Interviewer: What surface of the target does this nanobody cover?

Designer: A mostly helical face of the chloroplast small ribosomal subunit protein bS20c, rich in basic residues, and an adjoining loop. The structures and binding effects all come from computation, not measurement.

Interviewer: The target sequence is: MANTKSALKSIKKSTRNYIRNRSNKSAVRTIYKRCVNSIAEYTDDTASKVQHQLNFTYSKLDKAVKQGIYHKNKAARKKAQLARLLKLKLNN

The starting nanobody, numbered sequentially rather than by an antibody scheme, is: EVKLVESGGGLVQPGGSLRLSCAASGSISSFLRIGWYRQTPGKQRDLVADIVGFGVIFYGDSVKGRFTISRDNTKNTVYLQMNSLKPEDTAVYYCYGKISRRTQYWGQGTQVTVSS

Folding the sequences together gives this model.
Amino acid sequence: MANTKSALKSIKKSTRNYIRNRSNKSAVRTIYKRCVNSIAEYTDDTASKVQHQLNFTYSKLDKAVKQGIYHKNKAARKKAQLARLLKLKLNN
Amino acid sequence: EVKLVESGGGLVQPGGSLRLSCAASGSISSFLRIGWYRQTPGKQRDLVADIVGFGVIFYGDSVKGRFTISRDNTKNTVYLQMNSLKPEDTAVYYCYGKISRRTQYWGQGTQVTVSS
């Protein structure tokens, strides 16, 4: 019979890791949504703030890949979506 | 106020290569878009390539796979490596950059001629 104490520690560790990863994924989605809204509300007066939010969001998408939360292809698609939205706002 | 200066244009045979440079008088990290357009006589300027935000690259359909845009922030310079050149690539190539929707800068243009 397997060591019950060791099995319980393994379950606790897996549960803790799952909750942390879900929370990190939710945070990345929130940051992405804020960036979309920042681009949607773009004015020339907010150009610098939009640039900072975009940089921050790209950094968080890259971190999500390093953490195993996102595949690199998903992060690349999200970055491209944000860049396309920004490009539309910059074209008059 | 930023000044953009292109160089590297010239005459080249089909299948050849050229590398265009665009030197900026200020920091290129402040641009939300920076890249290249080209214009043939009697036509509007067409997108060749640009870098948007912090590194997402878009290419015009006719140049994908043949042209590569890059930048060197330490030299405040944007490059366009043009390979497998065709007569249809003959145009004046313009560097451009946008800091905001209404604030943009254009270089003077550099002629690229691809002729057999």

Each round changes the nanobody and is compared with the best design so far. First is Gly55→Phe, at a CDR2 position with no steady contact. How does it bind?

Designer: About as well as the start, in the prediction, so it is dropped. The new ring meets target Tyr58, but the binder's Phe54 loses that contact, perhaps an even trade.

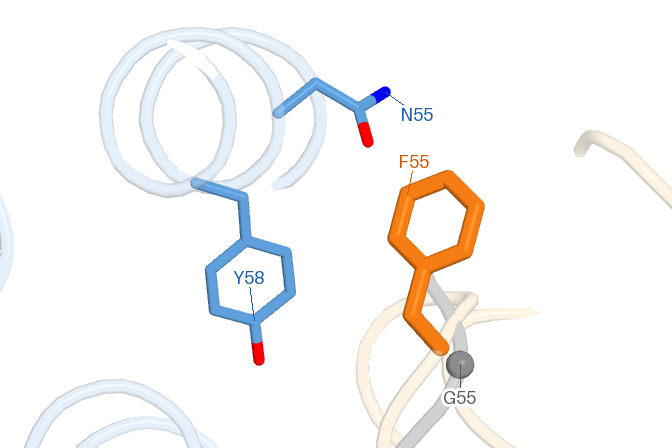
Gly55→Phe near target Asn55 and Tyr58, with old side chains gray, new ones orange and target residues blue. These views use one predicted model apiece and draw its polar contacts as dashes; the discussion ignores those that don't recur across predictions.

Interviewer: Val56 rests on target Tyr58, Lys79, Ala80 and Ala83, while Lys98 in CDR3 touches target Leu90 and hydrogen-bonds to its backbone. Is Val56→Tyr + Lys98→Tyr bad news?

Designer: Yes, predicted binding is weaker, with no reliable pose. Either ring might crowd its site.

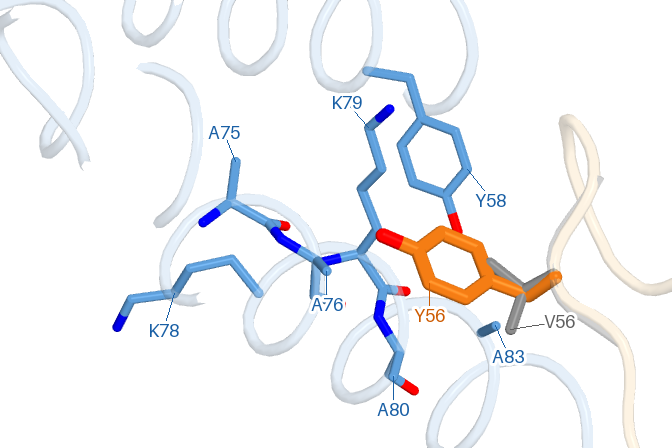
Val56→Tyr, overlaid on the earlier pose, near target Tyr58, Lys79, Ala80 and Ala83.

Interviewer: Phe54 lies against target Gln51, Leu54, Asn55 and Tyr58, and Ser100 against target Asp44. Good or bad: Phe54→Tyr + Ser100→Thr?

Designer: Neither, as modelled, so the start stays. Tyrosine keeps the same partners and threonine also reaches target Ala47. Both additions seem merely tolerated.

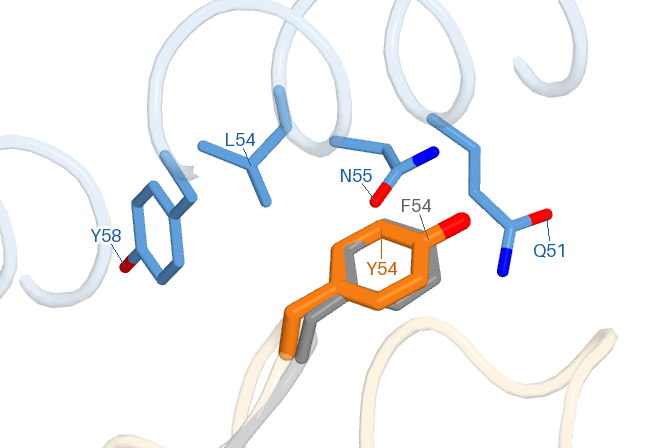
Phe54→Tyr beside target Gln51, Leu54, Asn55 and Tyr58.

Interviewer: Arg102 leans on target Asp44 and bonds to it through the backbone. True or false: Arg102→Ser leaves binding about equal?

Designer: False; it is predicted to bind better and becomes the best design so far. Serine keeps the backbone bond and adds a hydrogen bond to Asp44. A short hydroxyl may suit that carboxylate here.

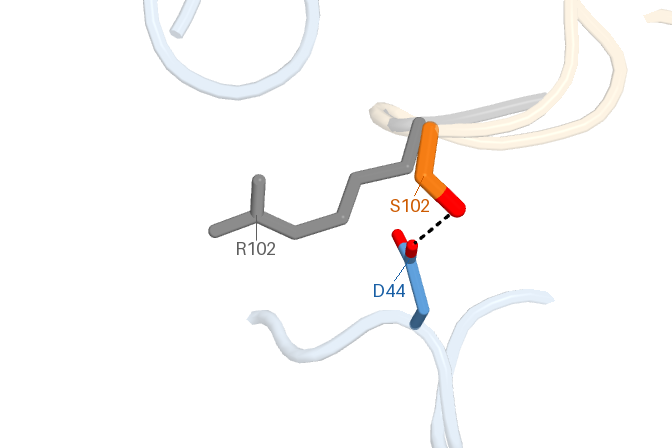
Arg102→Ser beside target Asp44.

Interviewer: Val52 touches target Ala83, and Phe58 covers target Ala83, Arg84 and Lys87. How does Val52→Ala + Phe58→Leu compare?

Designer: Its computed binding is much weaker, and no convincing pose emerges. Shrinking both side chains probably removes too much nonpolar contact with the helix.

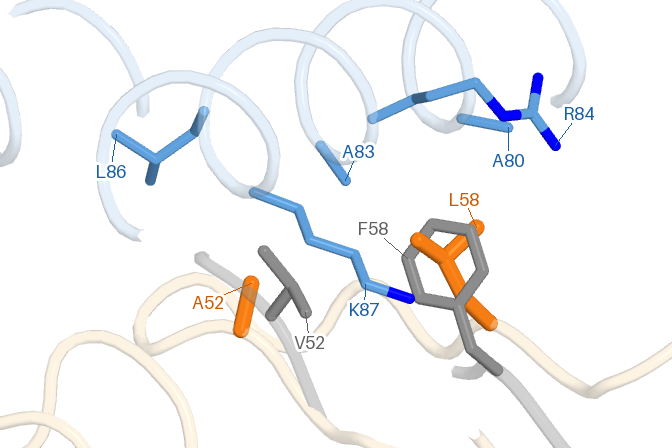
Val52→Ala + Phe58→Leu near target Ala83, Arg84 and Lys87.

Interviewer: Arg33 in CDR1 contacts target Lys87, a like charge, and Leu90, and hydrogen-bonds to target Asn91. Gly53 grazes target Leu54. Does Arg33→Leu + Gly53→Ser hurt?

Designer: No, the predicted gain is large, and both changes carry forward. Leucine still contacts Lys87 and Leu90, presumably without the repulsion, while serine hydrogen-bonds to target Gln51 and Asn55. This round cannot divide the credit.

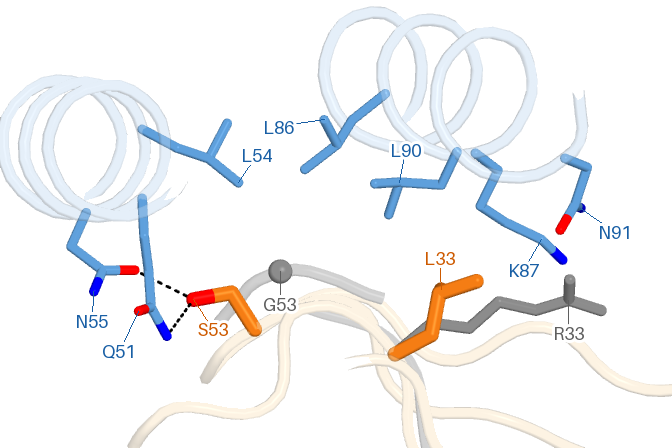
Arg33→Leu + Gly53→Ser near target Gln51, Asn55, Lys87 and Leu90.

Interviewer: Arg101 makes backbone bonds with target Tyr42, Asp44 and Lys89, and lies against target Tyr42, Leu90 and Asn92. Ser102 bonds twice to Asp44. Good or bad: Arg101→Tyr + Ser102→Thr?

Designer: Bad, by a wide predicted margin. Tyrosine fits against Tyr42, Lys89 and Leu90 but loses the bonds to Tyr42 and Lys89, and threonine loses the backbone bond to Asp44. CDR3 may sit less snugly.

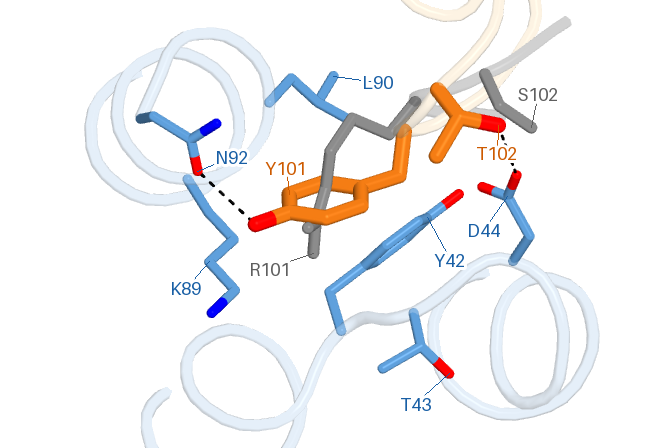
Arg101→Tyr + Ser102→Thr near target Tyr42, Asp44, Lys89 and Leu90.

Interviewer: Leu33 sits on target Lys87 and Leu90. My claim is that Leu33→Pro binds about equally. True?

Designer: False; it is expected to bind far worse. Proline retains only Leu90, and its ring, which removes a backbone hydrogen-bond donor, may also distort the binder.

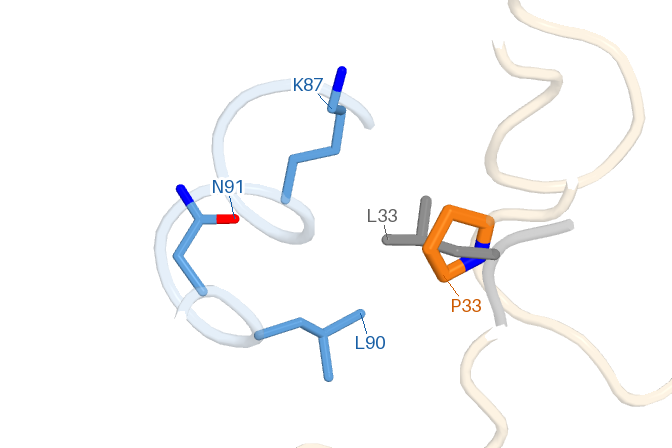
Leu33→Pro near target Lys87 and Leu90.

Interviewer: Lys98 holds target Leu90, and Arg101 spans target Tyr42, Asp44, Lys89, Leu90 and Asn92. What does Lys98→Tyr + Arg101→Tyr do?

Designer: It weakens predicted binding greatly and leaves the pose uncertain. Rigid rings may be poor substitutes for long, flexible hydrogen-bond donors at the helix end.

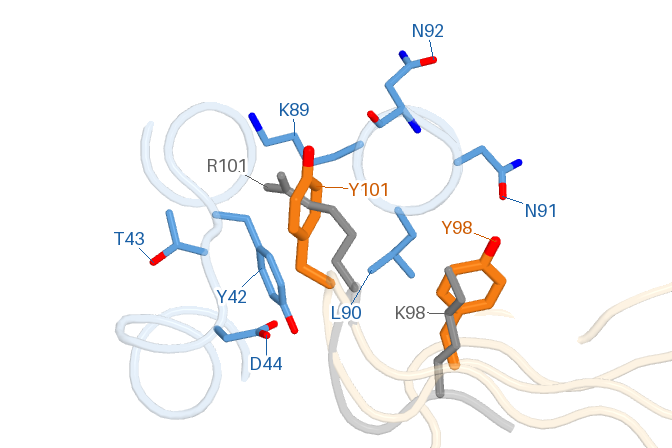
Lys98→Tyr + Arg101→Tyr near target Tyr42, Asp44, Lys89 and Leu90.

Interviewer: Val56 meets target Tyr58, Lys79, Ala80 and Ala83, and Phe58 meets target Ala83, Arg84 and Lys87. Is Val56→Lys + Phe58→Tyr bad news?

Designer: Yes, modelled binding falls. Lysine keeps only the alanines. Tyrosine keeps Lys87 and bonds to the Arg84 backbone, but leaves Ala83. Lost packing may be responsible, as may added positive charge on a basic surface.

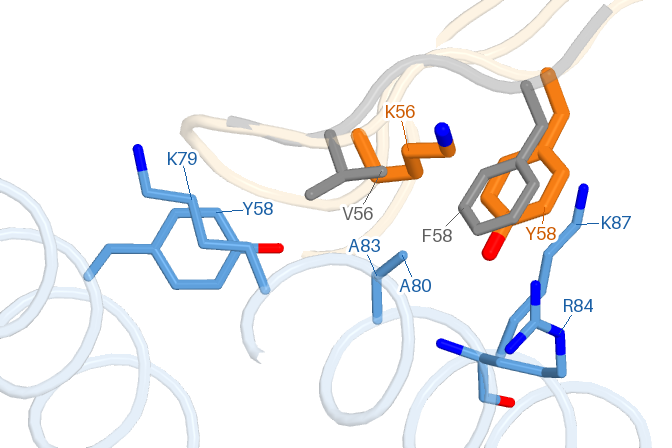
Val56→Lys + Phe58→Tyr near target Tyr58, Lys79, Ala83, Arg84 and Lys87.

Interviewer: Leu32 touches target Gln51 and Leu90, and Asp50 forms a salt bridge with target Lys87. Good or bad: Leu32→Asp + Asp50→Glu?

Designer: Very bad in the prediction, with no dependable pose. A carboxylate beside Leu90 could be costly to bury, and the longer glutamate could misplace the salt bridge.

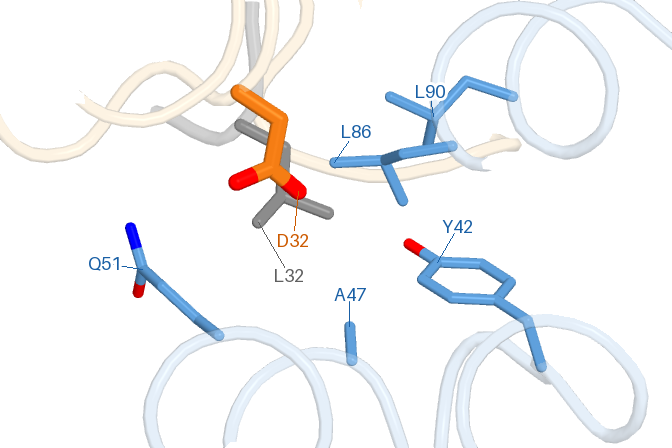
Leu32→Asp near target Gln51, Leu86 and Leu90.

Interviewer: Ser29's backbone bonds to target Gln51, and Arg101 still spans the target's loop and helix end. True or false: Ser29→Asn + Arg101→Asn binds about equally?

Designer: False; computed binding is worse. The hydrogen bonds survive, but Asn101 no longer lies against target Tyr42 or Asn92, suggesting that arginine's reach matters.

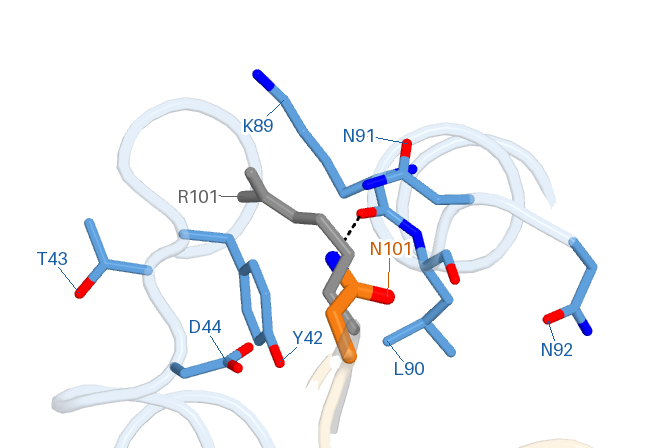
Arg101→Asn near target Tyr42, Asp44, Leu90 and Asn92.

Interviewer: Phe31 only brushes target Gln51, while Leu33 contacts target Lys87 and Leu90. How does Phe31→Ser + Leu33→His fare?

Designer: It is predicted to bind much more weakly, without a trustworthy pose. Polar histidine may suit that spot poorly, or Phe31 may help shape CDR1.

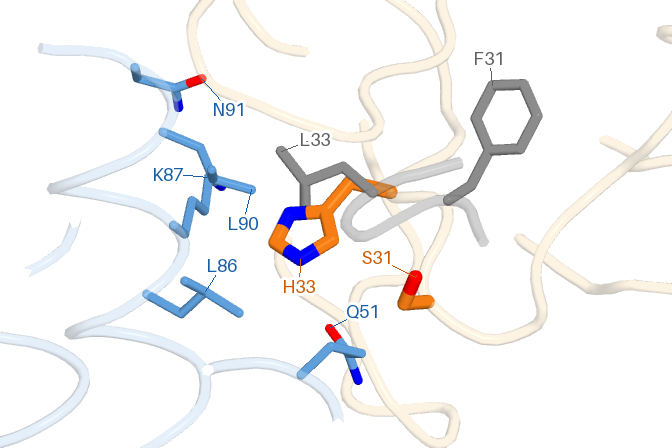
Phe31→Ser + Leu33→His near target Gln51, Lys87 and Leu90.

Interviewer: Take Phe31 again, at the edge of target Gln51, and Arg101, against target Tyr42, Leu90 and Asn92. Is Phe31→Tyr + Arg101→Gly harmful?

Designer: Yes, severely so in the model. Tyr31 remains peripheral. Glycine keeps the backbone bonds to target Tyr42 and Asp44 but loses the packing and the bond to target Lys89, the likelier cause.

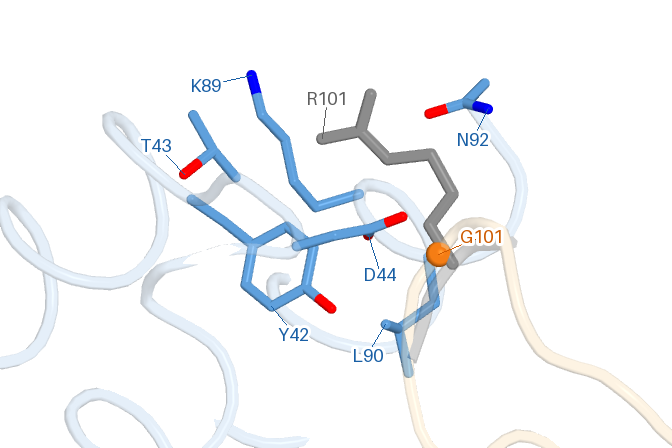
Arg101→Gly near target Tyr42, Asp44, Lys89 and Leu90.

Interviewer: Ser30 hardly reaches target Gln51, and Phe54 now rests only on target Asn55. Good or bad: Ser30→Lys + Phe54→Gly?

Designer: Good, according to the prediction, and it becomes the best design so far. Neither new residue makes much contact, though Ser53 now settles against Gln51. Glycine might let CDR2 relax, but the contacts don't clearly explain the gain.

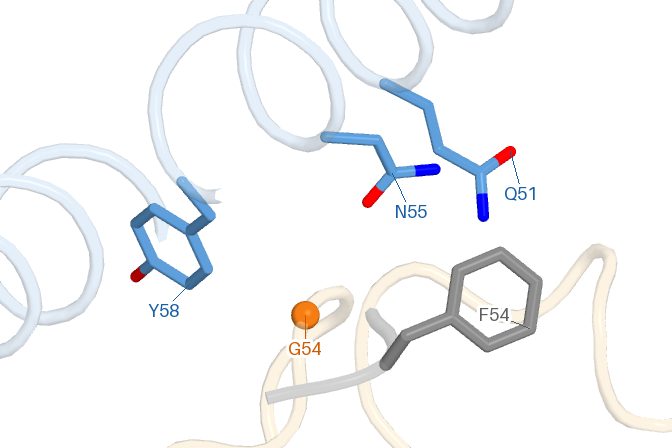
Phe54→Gly near target Gln51, Asn55 and Tyr58.

Interviewer: Ser29 bonds to target Gln51 through its backbone, and Ser53 both touches and hydrogen-bonds to it. True or false: Ser29→Leu + Ser53→Ala binds about equally?

Designer: True, as predicted, so the serines stay. Leucine preserves the backbone bond, and alanine keeps the contact without the hydrogen bond. That hydroxyl seems dispensable, hinting that Leu33 drove the earlier large gain.

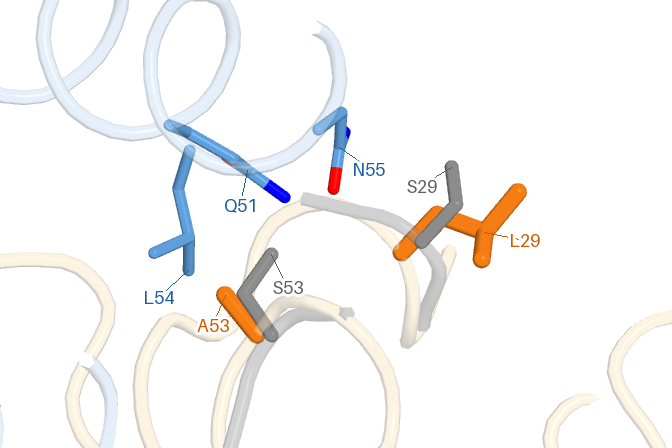
Ser29→Leu + Ser53→Ala near target Gln51, Leu54 and Asn55.

Interviewer: Ser102 has its two bonds to target Asp44. How does the reversal, Ser102→Arg, compare?

Designer: Expected binding is about the same, so serine remains. Arginine keeps the backbone bond and leans on Asp44 again. Serine's earlier advantage may therefore depend on the surrounding sequence.

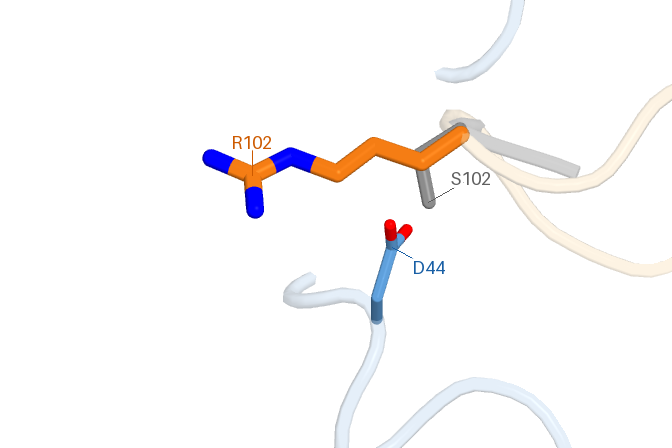
Ser102→Arg beside target Asp44.

Interviewer: Which design is best overall?

Designer: The one carrying Ser30→Lys + Arg33→Leu + Gly53→Ser + Phe54→Gly + Arg102→Ser. It is predicted to bind far better than the start, with a confidently modelled interface.

Its sequence is: EVKLVESGGGLVQPGGSLRLSCAASGSISKFLLIGWYRQTPGKQRDLVADIVSGGVIFYGDSVKGRFTISRDNTKNTVYLQMNSLKPEDTAVYYCYGKISRSTQYWGQGTQVTVSS

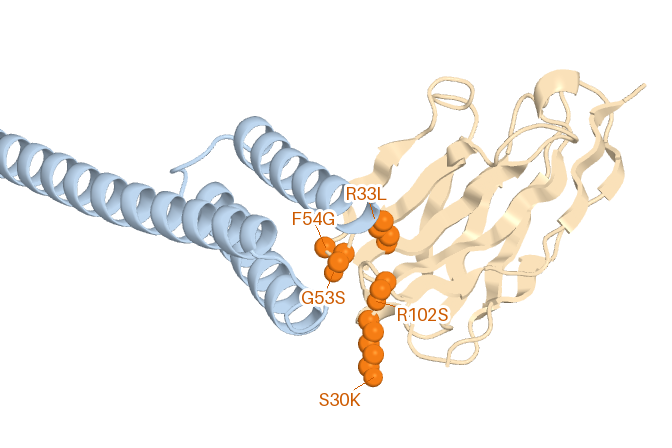
The final complex, with the target pale blue, the binder pale orange and the side chains that differ from the start as orange spheres.

Interviewer: What does this target want from a binder?

Designer: The predictions favor nonpolar cover along the target helix from Lys79 to Leu90: the binder's Leu32 and Leu33 at its Leu90 end, and Val52, Val56 and Phe58 around its Ala83. The binder's Asp50 supplies a counter-charge for target Lys87.

In CDR3, they favor long, flexible Lys98 and Arg101 at the helix end, with backbone bonds from positions 101 and 102 to the target's Tyr42 to Asp44 loop. Binder positions 29, 53, 54, 55, 100 and 102 tolerate some variation, and position 54 needs no ring.

They disfavor proline at binder position 33. With less certainty, because those changes came in pairs, they also disfavor arginine or histidine there, charge at 32 or 56, shrinking 52 and 58 together, tyrosine at 98, and short or aromatic replacements for Arg101.